The target was an Ohr family peroxiredoxin from Lysobacter gilvus.

Target sequence: MKESPKILFTGKTHTVVKGGEHGNVDLNLSSPNAPGRVIADVEPHPLAEQLFAGAWSACYITALGIAASKKKVKLPDDLSVDIQVDVAQSGAAWVLQAKFDIRMPGVPQDVAEKIAQIGHETCPYSKAVHGNVDVAVNVVTS

Starting binder: SNDDDDKDMIKFFEKLFKKIAKFFGADEDEMVKLAVDYAEDLKNGKMTVSEVYKELKKITGDVALALSVLSMAVLIKRLSQ

All structures and binding outcomes described here were predicted by computation, not measured.

## Mutant 1

M9Q/F24W/R78E was strongly disfavored by the calculation, so the starting design remained the template. In binder helix 1, Met9 had rested against target Phe9 and Trp94, and Phe24 against target Cys59 and Tyr125; neither replacement held a steady contact. In helix 4, Glu78 gave up a salt bridge to target Glu49 and probably introduced charge repulsion. Any of these losses could have contributed.

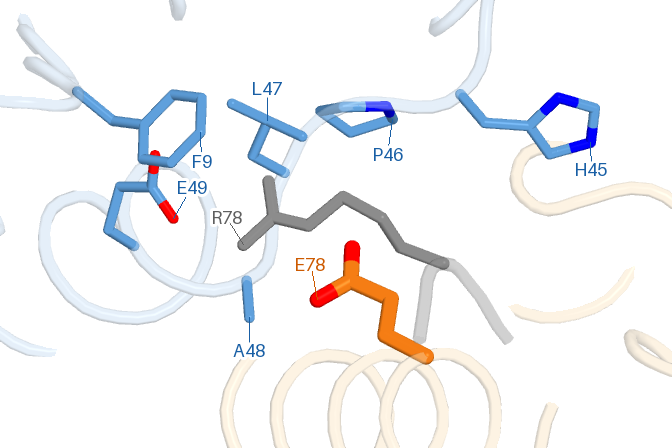
R78E near target Phe9, Leu47, Ala48 and Glu49, with the old side chain gray, the new one orange and target residues blue. Throughout, dashed lines are the polar contacts of just the one model drawn; only those that persist from model to model count as bonds in the text.

## Mutant 2

The calculation favored D8S/F12Y/A64I, which became the template. Binder Ala64 had touched only target Cys59, whereas the larger isoleucine also reached Ala58 and Tyr125. Binder Tyr12 exchanged packing against target Trp94 and Leu96 for a hydrogen bond to the backbone of Asn132, while position 8 stayed marginal. The added hydroxyl and the fuller packing were both plausible benefits, but neither was isolated.

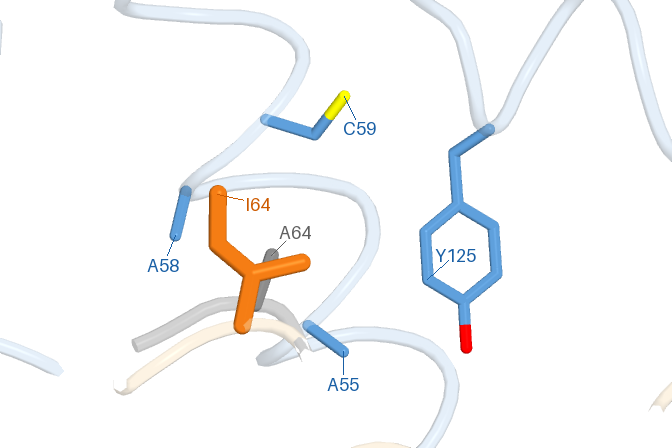
A64I beside target Ala55, Ala58, Cys59 and Tyr125.

## Mutant 3

F23I/F24D was disfavored relative to the new template. Binder Ile23 preserved the contacts with target Pro124, Lys127 and Ala128, but Asp24 lost those with target Cys59 and Pro124. A short, charged side chain was probably a poor substitute for a ring on this nonpolar patch.

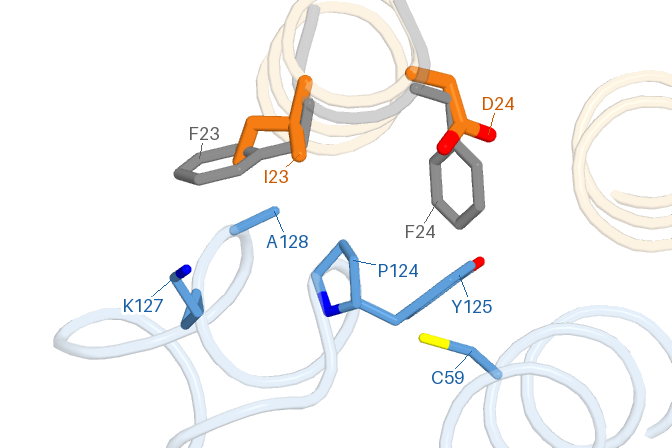
F23I/F24D with target Cys59, Pro124, Tyr125, Lys127 and Ala128.

## Mutant 4

F13Y/S68A/R78I was disfavored by a wide margin. Binder Tyr13 kept target Leu96 and traded Val87 for Phe52. Binder Ala68 still touched target Tyr125 but had no hydroxyl to bond with it, and Ile78 lost both target Phe9 and the Glu49 salt bridge. The cost may have come from removing two polar links, or from placing a hydroxyl among hydrophobic side chains.

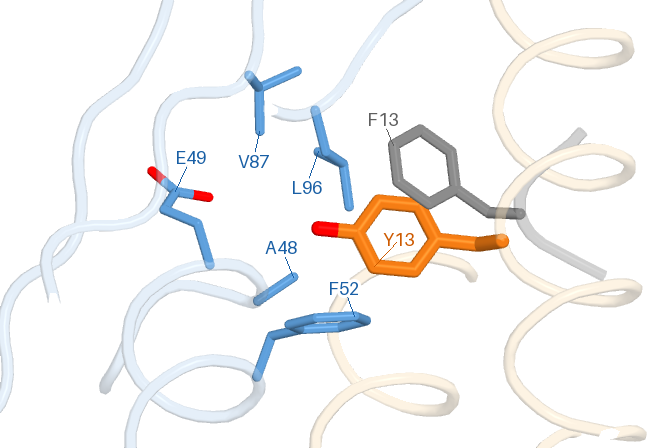
F13Y among target Phe52, Val87 and Leu96.

## Mutant 5

The calculation strongly disfavored Y53H/L67E. In binder helix 3, His53 lay against target Ile39 as tyrosine had. In helix 4, Leu67 had spanned target Leu27 and Ala55, and glutamate retained only the latter. Partly burying a carboxylate, which must shed water to enter such a site, seemed the likelier penalty.

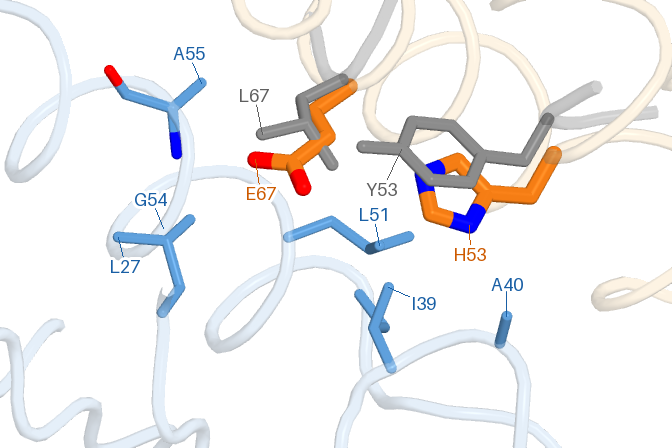
Y53H/L67E near target Leu27, Ile39, Leu51 and Ala55.

## Mutant 6

K19L/L67E/R78M was also heavily disfavored. The binder could not be placed reliably, leaving its new contacts unknown. In the template, Lys19 had met target Ala128, Leu67 target Leu27 and Ala55, and Arg78 target Phe9 and Glu49. The recurrence of Glu67 again suggested that charge was unwelcome there.

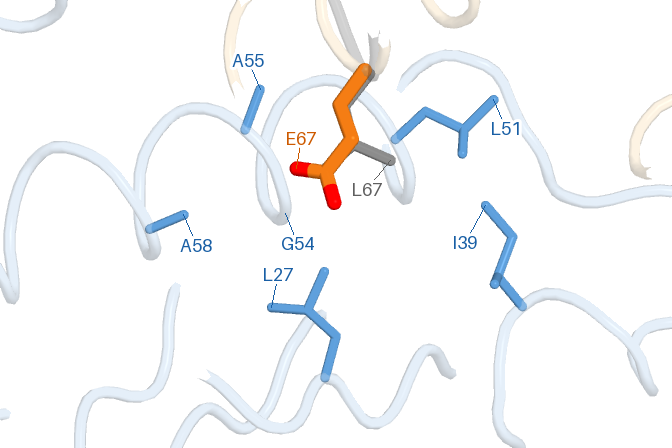
L67E laid onto the template's pose, near target Leu27, Leu51 and Ala55.

## Mutant 7

For L16Y/L67E/L70F, the calculation was sharply unfavorable and gave no dependable binding mode. Binder Leu16 had fitted against target Phe52 and Val129, and Leu70 against target Leu51. Aromatic rings might have crowded these sites, although Glu67 could have sufficed to explain the result.

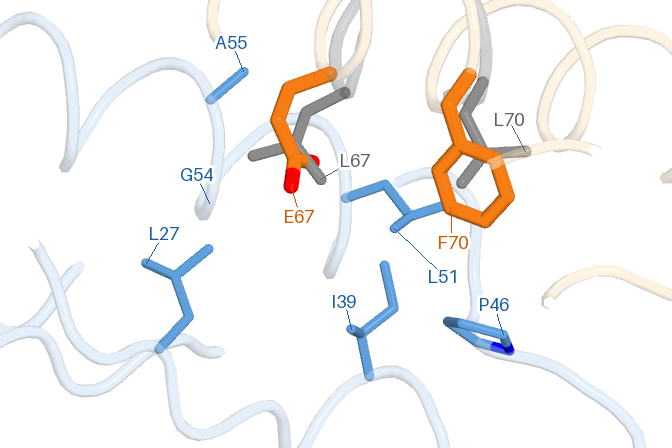
L67E/L70F superimposed on the template's pose, with target Leu27, Pro46, Leu51 and Ala55.

## Mutant 8

K19I/K77E/R78L was neither favored nor disfavored, and the template was kept. Binder Ile19 maintained contact with target Ala128, and position 77 still only grazed target His45. Binder Leu78 lost target Phe9 and Glu49, while Tyr12 gained contacts along target Trp94, Val95 and Leu96. The salt bridge thus appeared dispensable here, perhaps because those gains offset it.

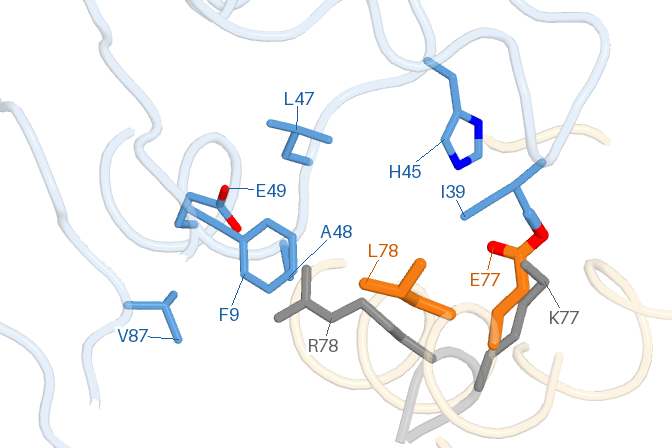
K77E/R78L near target Phe9, His45 and Glu49.

## Mutant 9

M9L/F13M was favored by the calculation and carried forward as the template. Binder Leu9 held target Trp94 and added Val87, while Met13 kept target Leu96 and shifted from Val87 to Phe52. Binder Tyr12 also gained packing against target Trp94, although Asp5 lost its backbone hydrogen bond to that residue. A branched leucine and a flexible methionine may have shared this hydrophobic surface more effectively.

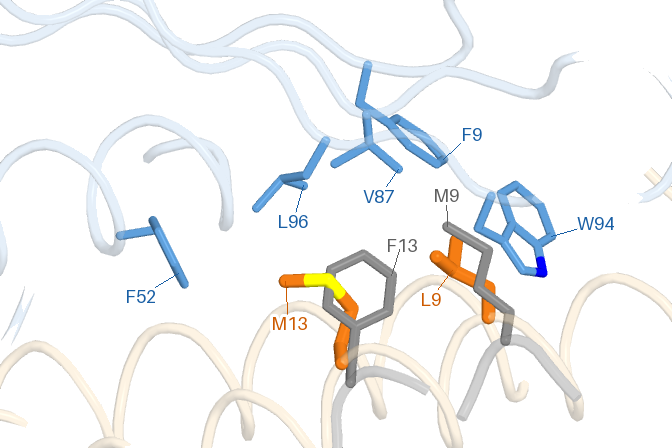
M9L/F13M against target Phe9, Phe52, Val87, Trp94 and Leu96.

## Mutant 10

Against this template, D5L/F24A/I64P was strongly disfavored. Binder Leu5 picked up target Trp94, but Ala24 merely brushed target Pro124, where phenylalanine had also covered Cys59 and Tyr125. Binder Pro64 lost target Ala55, though its backbone formed a hydrogen bond to Tyr125. Removing the ring probably left a gap, and proline may have disturbed helix 4.

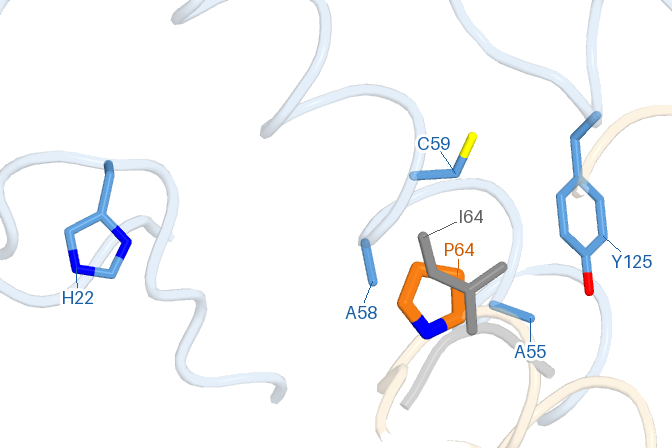
I64P beside target His22, Ala55, Ala58, Cys59 and Tyr125.

## Mutant 11

The calculation disfavored I64A/S68N/L70A by a large margin. Binder Ala64 retained only target Ala58, Ala70 let go of target Leu51, and Asn68 preserved the hydrogen bond to target Tyr125. The binder shifted, and helix 1 lost contacts with target Val87 and Trp94. Reshaping one helix had apparently unsettled the seating of another.

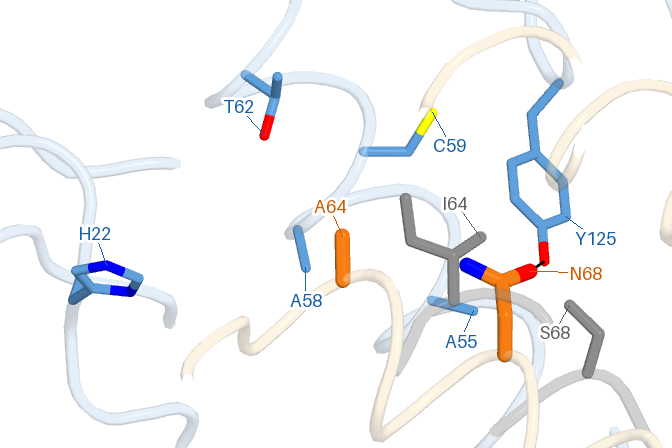
I64A/S68N with target Ala55, Ala58, Cys59 and Tyr125.

## Mutant 12

S8L/M13I/F23P proved heavily disfavored. Binder Leu8 replaced a hydrogen bond to target Trp94 with nonpolar contact, and Ile13 kept target Phe52 but lost Leu96. Binder Pro23 made no lasting contact. Because proline lacks the amide hydrogen that a helix needs, it may have distorted helix 1, whose Ile20 and Phe24 also lost contacts.

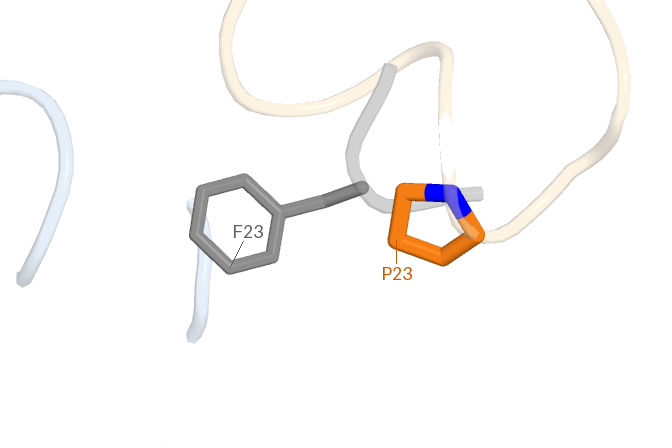
F23P with the old binder laid onto the new pose and no target residue near enough to draw.

## Mutant 13

L67A/L70V/V74F was strongly disfavored, and no trustworthy complex emerged. The three original side chains had formed a hydrophobic stripe along binder helix 4, facing target Ala55, Leu51 and Ala48. Shortening two and enlarging the third probably spoiled the match in shape, even though all remained nonpolar.

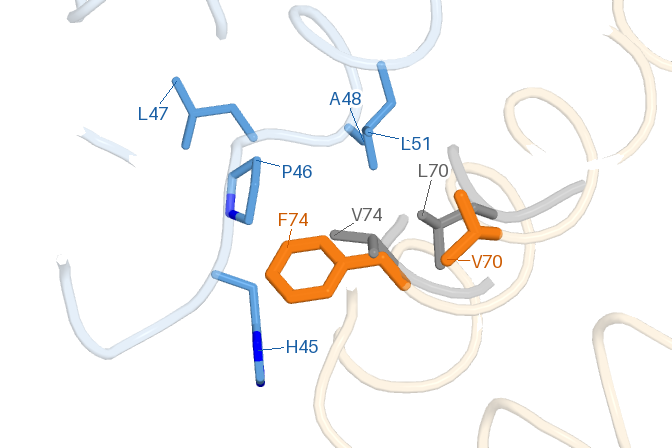
L70V/V74F laid onto the template's pose, near target Pro46, Ala48 and Leu51.

## Mutant 14

The calculation weighed heavily against L16G/F23W/V74I and left the binder's position uncertain. Glycine removed the binder side chain that had met target Phe52 and Val129, and may have loosened helix 1. Binder Trp23 and Ile74 added bulk at positions that had faced target Pro124 and Leu51, respectively. The effects could not be separated.

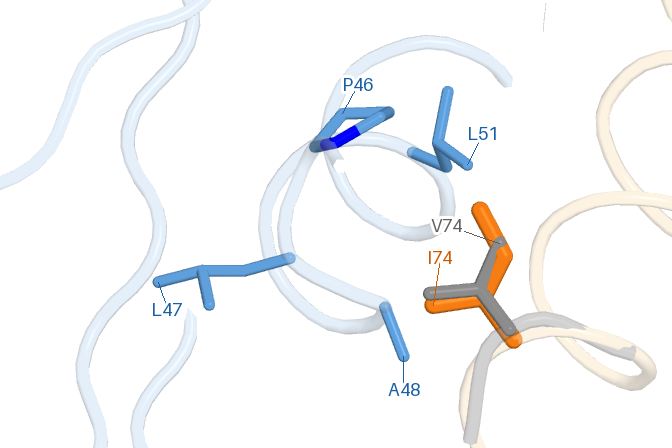
V74I near target Pro46, Leu47, Ala48 and Leu51.

## Mutant 15

F23Y/F24Y/R78I was far less favored than the template. Binder Tyr23 kept its predecessor's contacts, but Tyr24 held only target Pro124, losing Cys59 and Tyr125. Binder Ile78 gave up the salt bridge. Since mutant 8 had tolerated that loss, suspicion fell on the added hydroxyl at position 24.

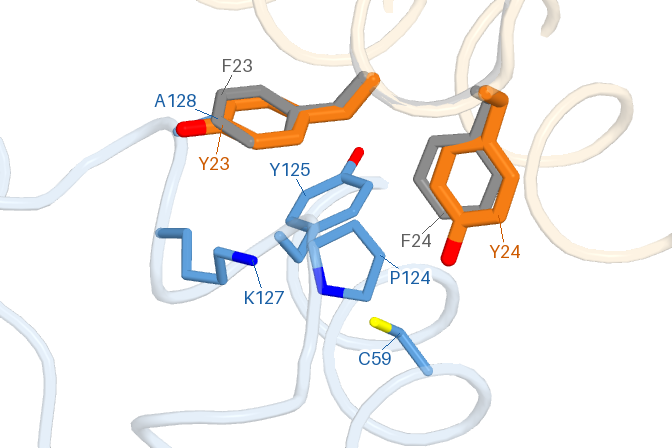
F23Y/F24Y against target Cys59, Pro124, Tyr125, Lys127 and Ala128.

## Mutant 16

D5E/F24M/I64Y was sharply disfavored by the calculation. Binder Glu5 remained peripheral, and Met24 kept only target Tyr125. Binder Tyr64 formed a hydrogen bond to target Thr62 but lost Ala55 and Tyr125, while Tyr12 lost its bond to target Asn132. The new polar contact apparently could not repay these losses.

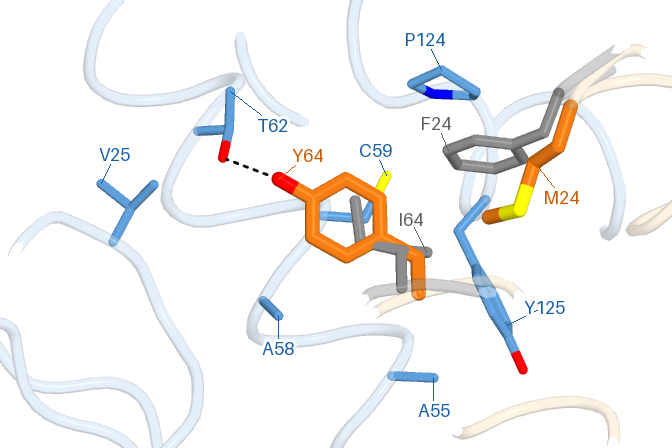
F24M/I64Y near target Ala58, Cys59, Thr62, Pro124 and Tyr125.

## Mutant 17

The calculation disfavored D5S/L16F/I64G. Binder Ser5 stayed at the margin, while Phe16 left target Phe52, kept Val129 and reached Leu96, Asn132 and Val133. Binder Gly64 scarcely met the target, and Tyr12 again lost its bond to target Asn132. The larger ring may have displaced that tyrosine, and glycine may have made helix 4 too flexible.

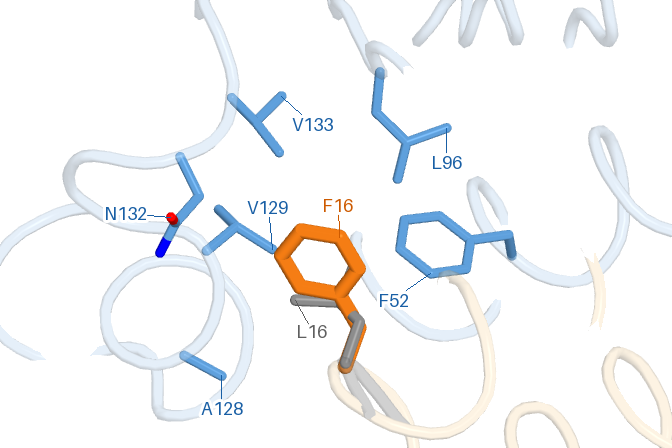
L16F among target Phe52, Leu96, Val129, Asn132 and Val133.

## Mutant 18

The calculation was essentially indifferent to D5E/I64A, and the template stood. Binder Glu5 only skimmed target Gln89 and Trp94, as aspartate had. Binder Ala64 kept target Cys59 but lost Ala55, Ala58 and Tyr125. Isoleucine's wider packing therefore seemed to matter little here, a caution against crediting it for mutant 2.

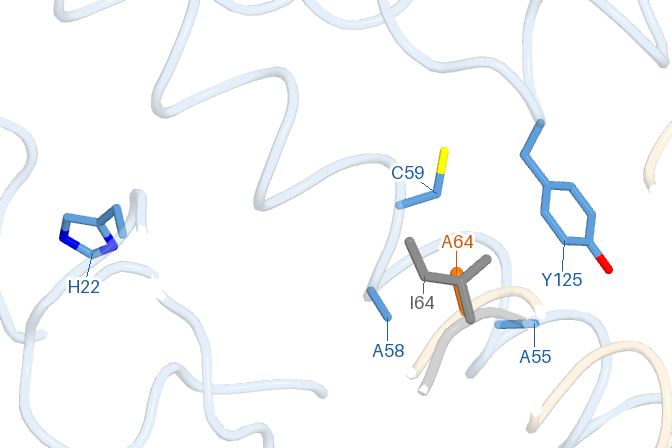
I64A beside target His22, Ala55, Ala58, Cys59 and Tyr125.

## Mutant 19

L16I/F23A/V36K was favored and became the template. Binder Ile16 kept target Phe52 and exchanged Val129 for Leu96 and Asn132, while binder Ile20 took over the Val129 contact. Binder Ala23 largely withdrew from the target, Lys36 in helix 2 made no steady contact, and Ser68 lost its hydrogen bond to target Tyr125. Repacking around position 16 may have outweighed the losses, but the contacts did not fully explain the gain.

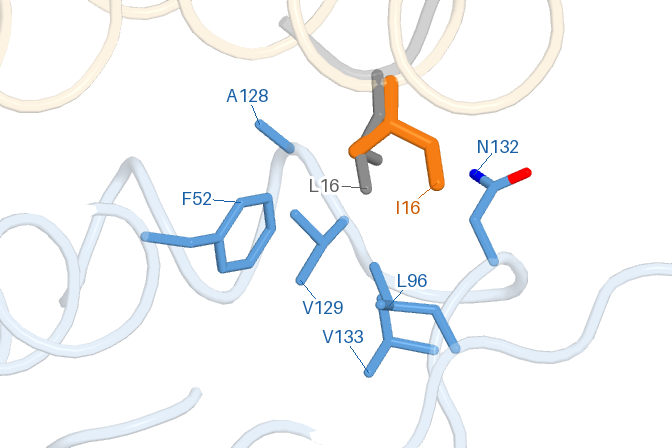
L16I among target Phe52, Leu96, Val129 and Asn132.

## What the target asked of a binder

Mutant 19 was the best design overall, strongly favored over the start in predicted binding, with a confidently modelled interface. It carried D8S/M9L/F12Y/F13M/L16I/F23A/V36K/A64I.

Final binder: SNDDDDKSLIKYMEKIFKKIAKAFGADEDEMVKLAKDYAEDLKNGKMTVSEVYKELKKITGDVILALSVLSMAVLIKRLSQ

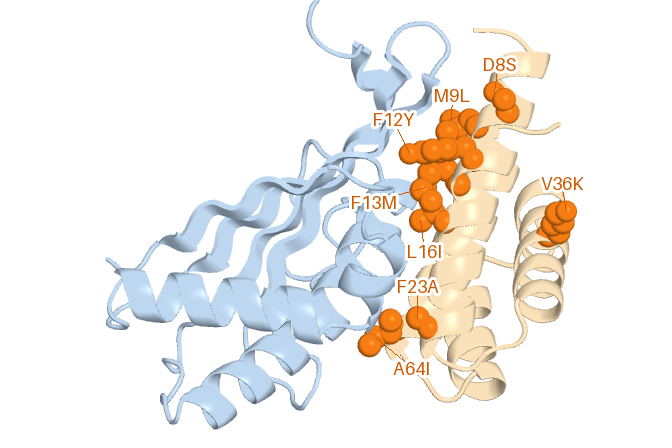
The final complex, with the target pale blue, the binder pale orange and side chains that differ from the start as orange spheres.

The predictions favored a mainly hydrophobic face built from two binder helices. On helix 1, medium-sized nonpolar side chains at 9, 13, 16 and 20 covered target Phe52, Val87, Trp94, Leu96 and Val129. Binder Ser8 added a hydrogen bond to target Trp94, and Tyr12 bonded to the target backbone at Leu96 and Asn132. Phenylalanine was preferred at binder position 24, against target Cys59, Pro124 and Tyr125: every mutant replacing it was disfavored, whereas neighboring position 23 accepted alanine.

On helix 4, the predictions favored keeping Leu67, Leu70 and Val74 against target Leu27, Ala48, Leu51 and Ala55, alongside the untested binder Ser71 and its hydrogen bond to the backbone of target Ala48. Binder position 64 accepted isoleucine or alanine, and the salt bridge from Arg78 to target Glu49 was retained but not always needed.

Disfavored mutants pointed to avoiding charge at binder positions 24 and 67, proline or glycine in the contact helices, and resizing of the helix 4 stripe. Because edits always came in groups, these preferences remained inferences.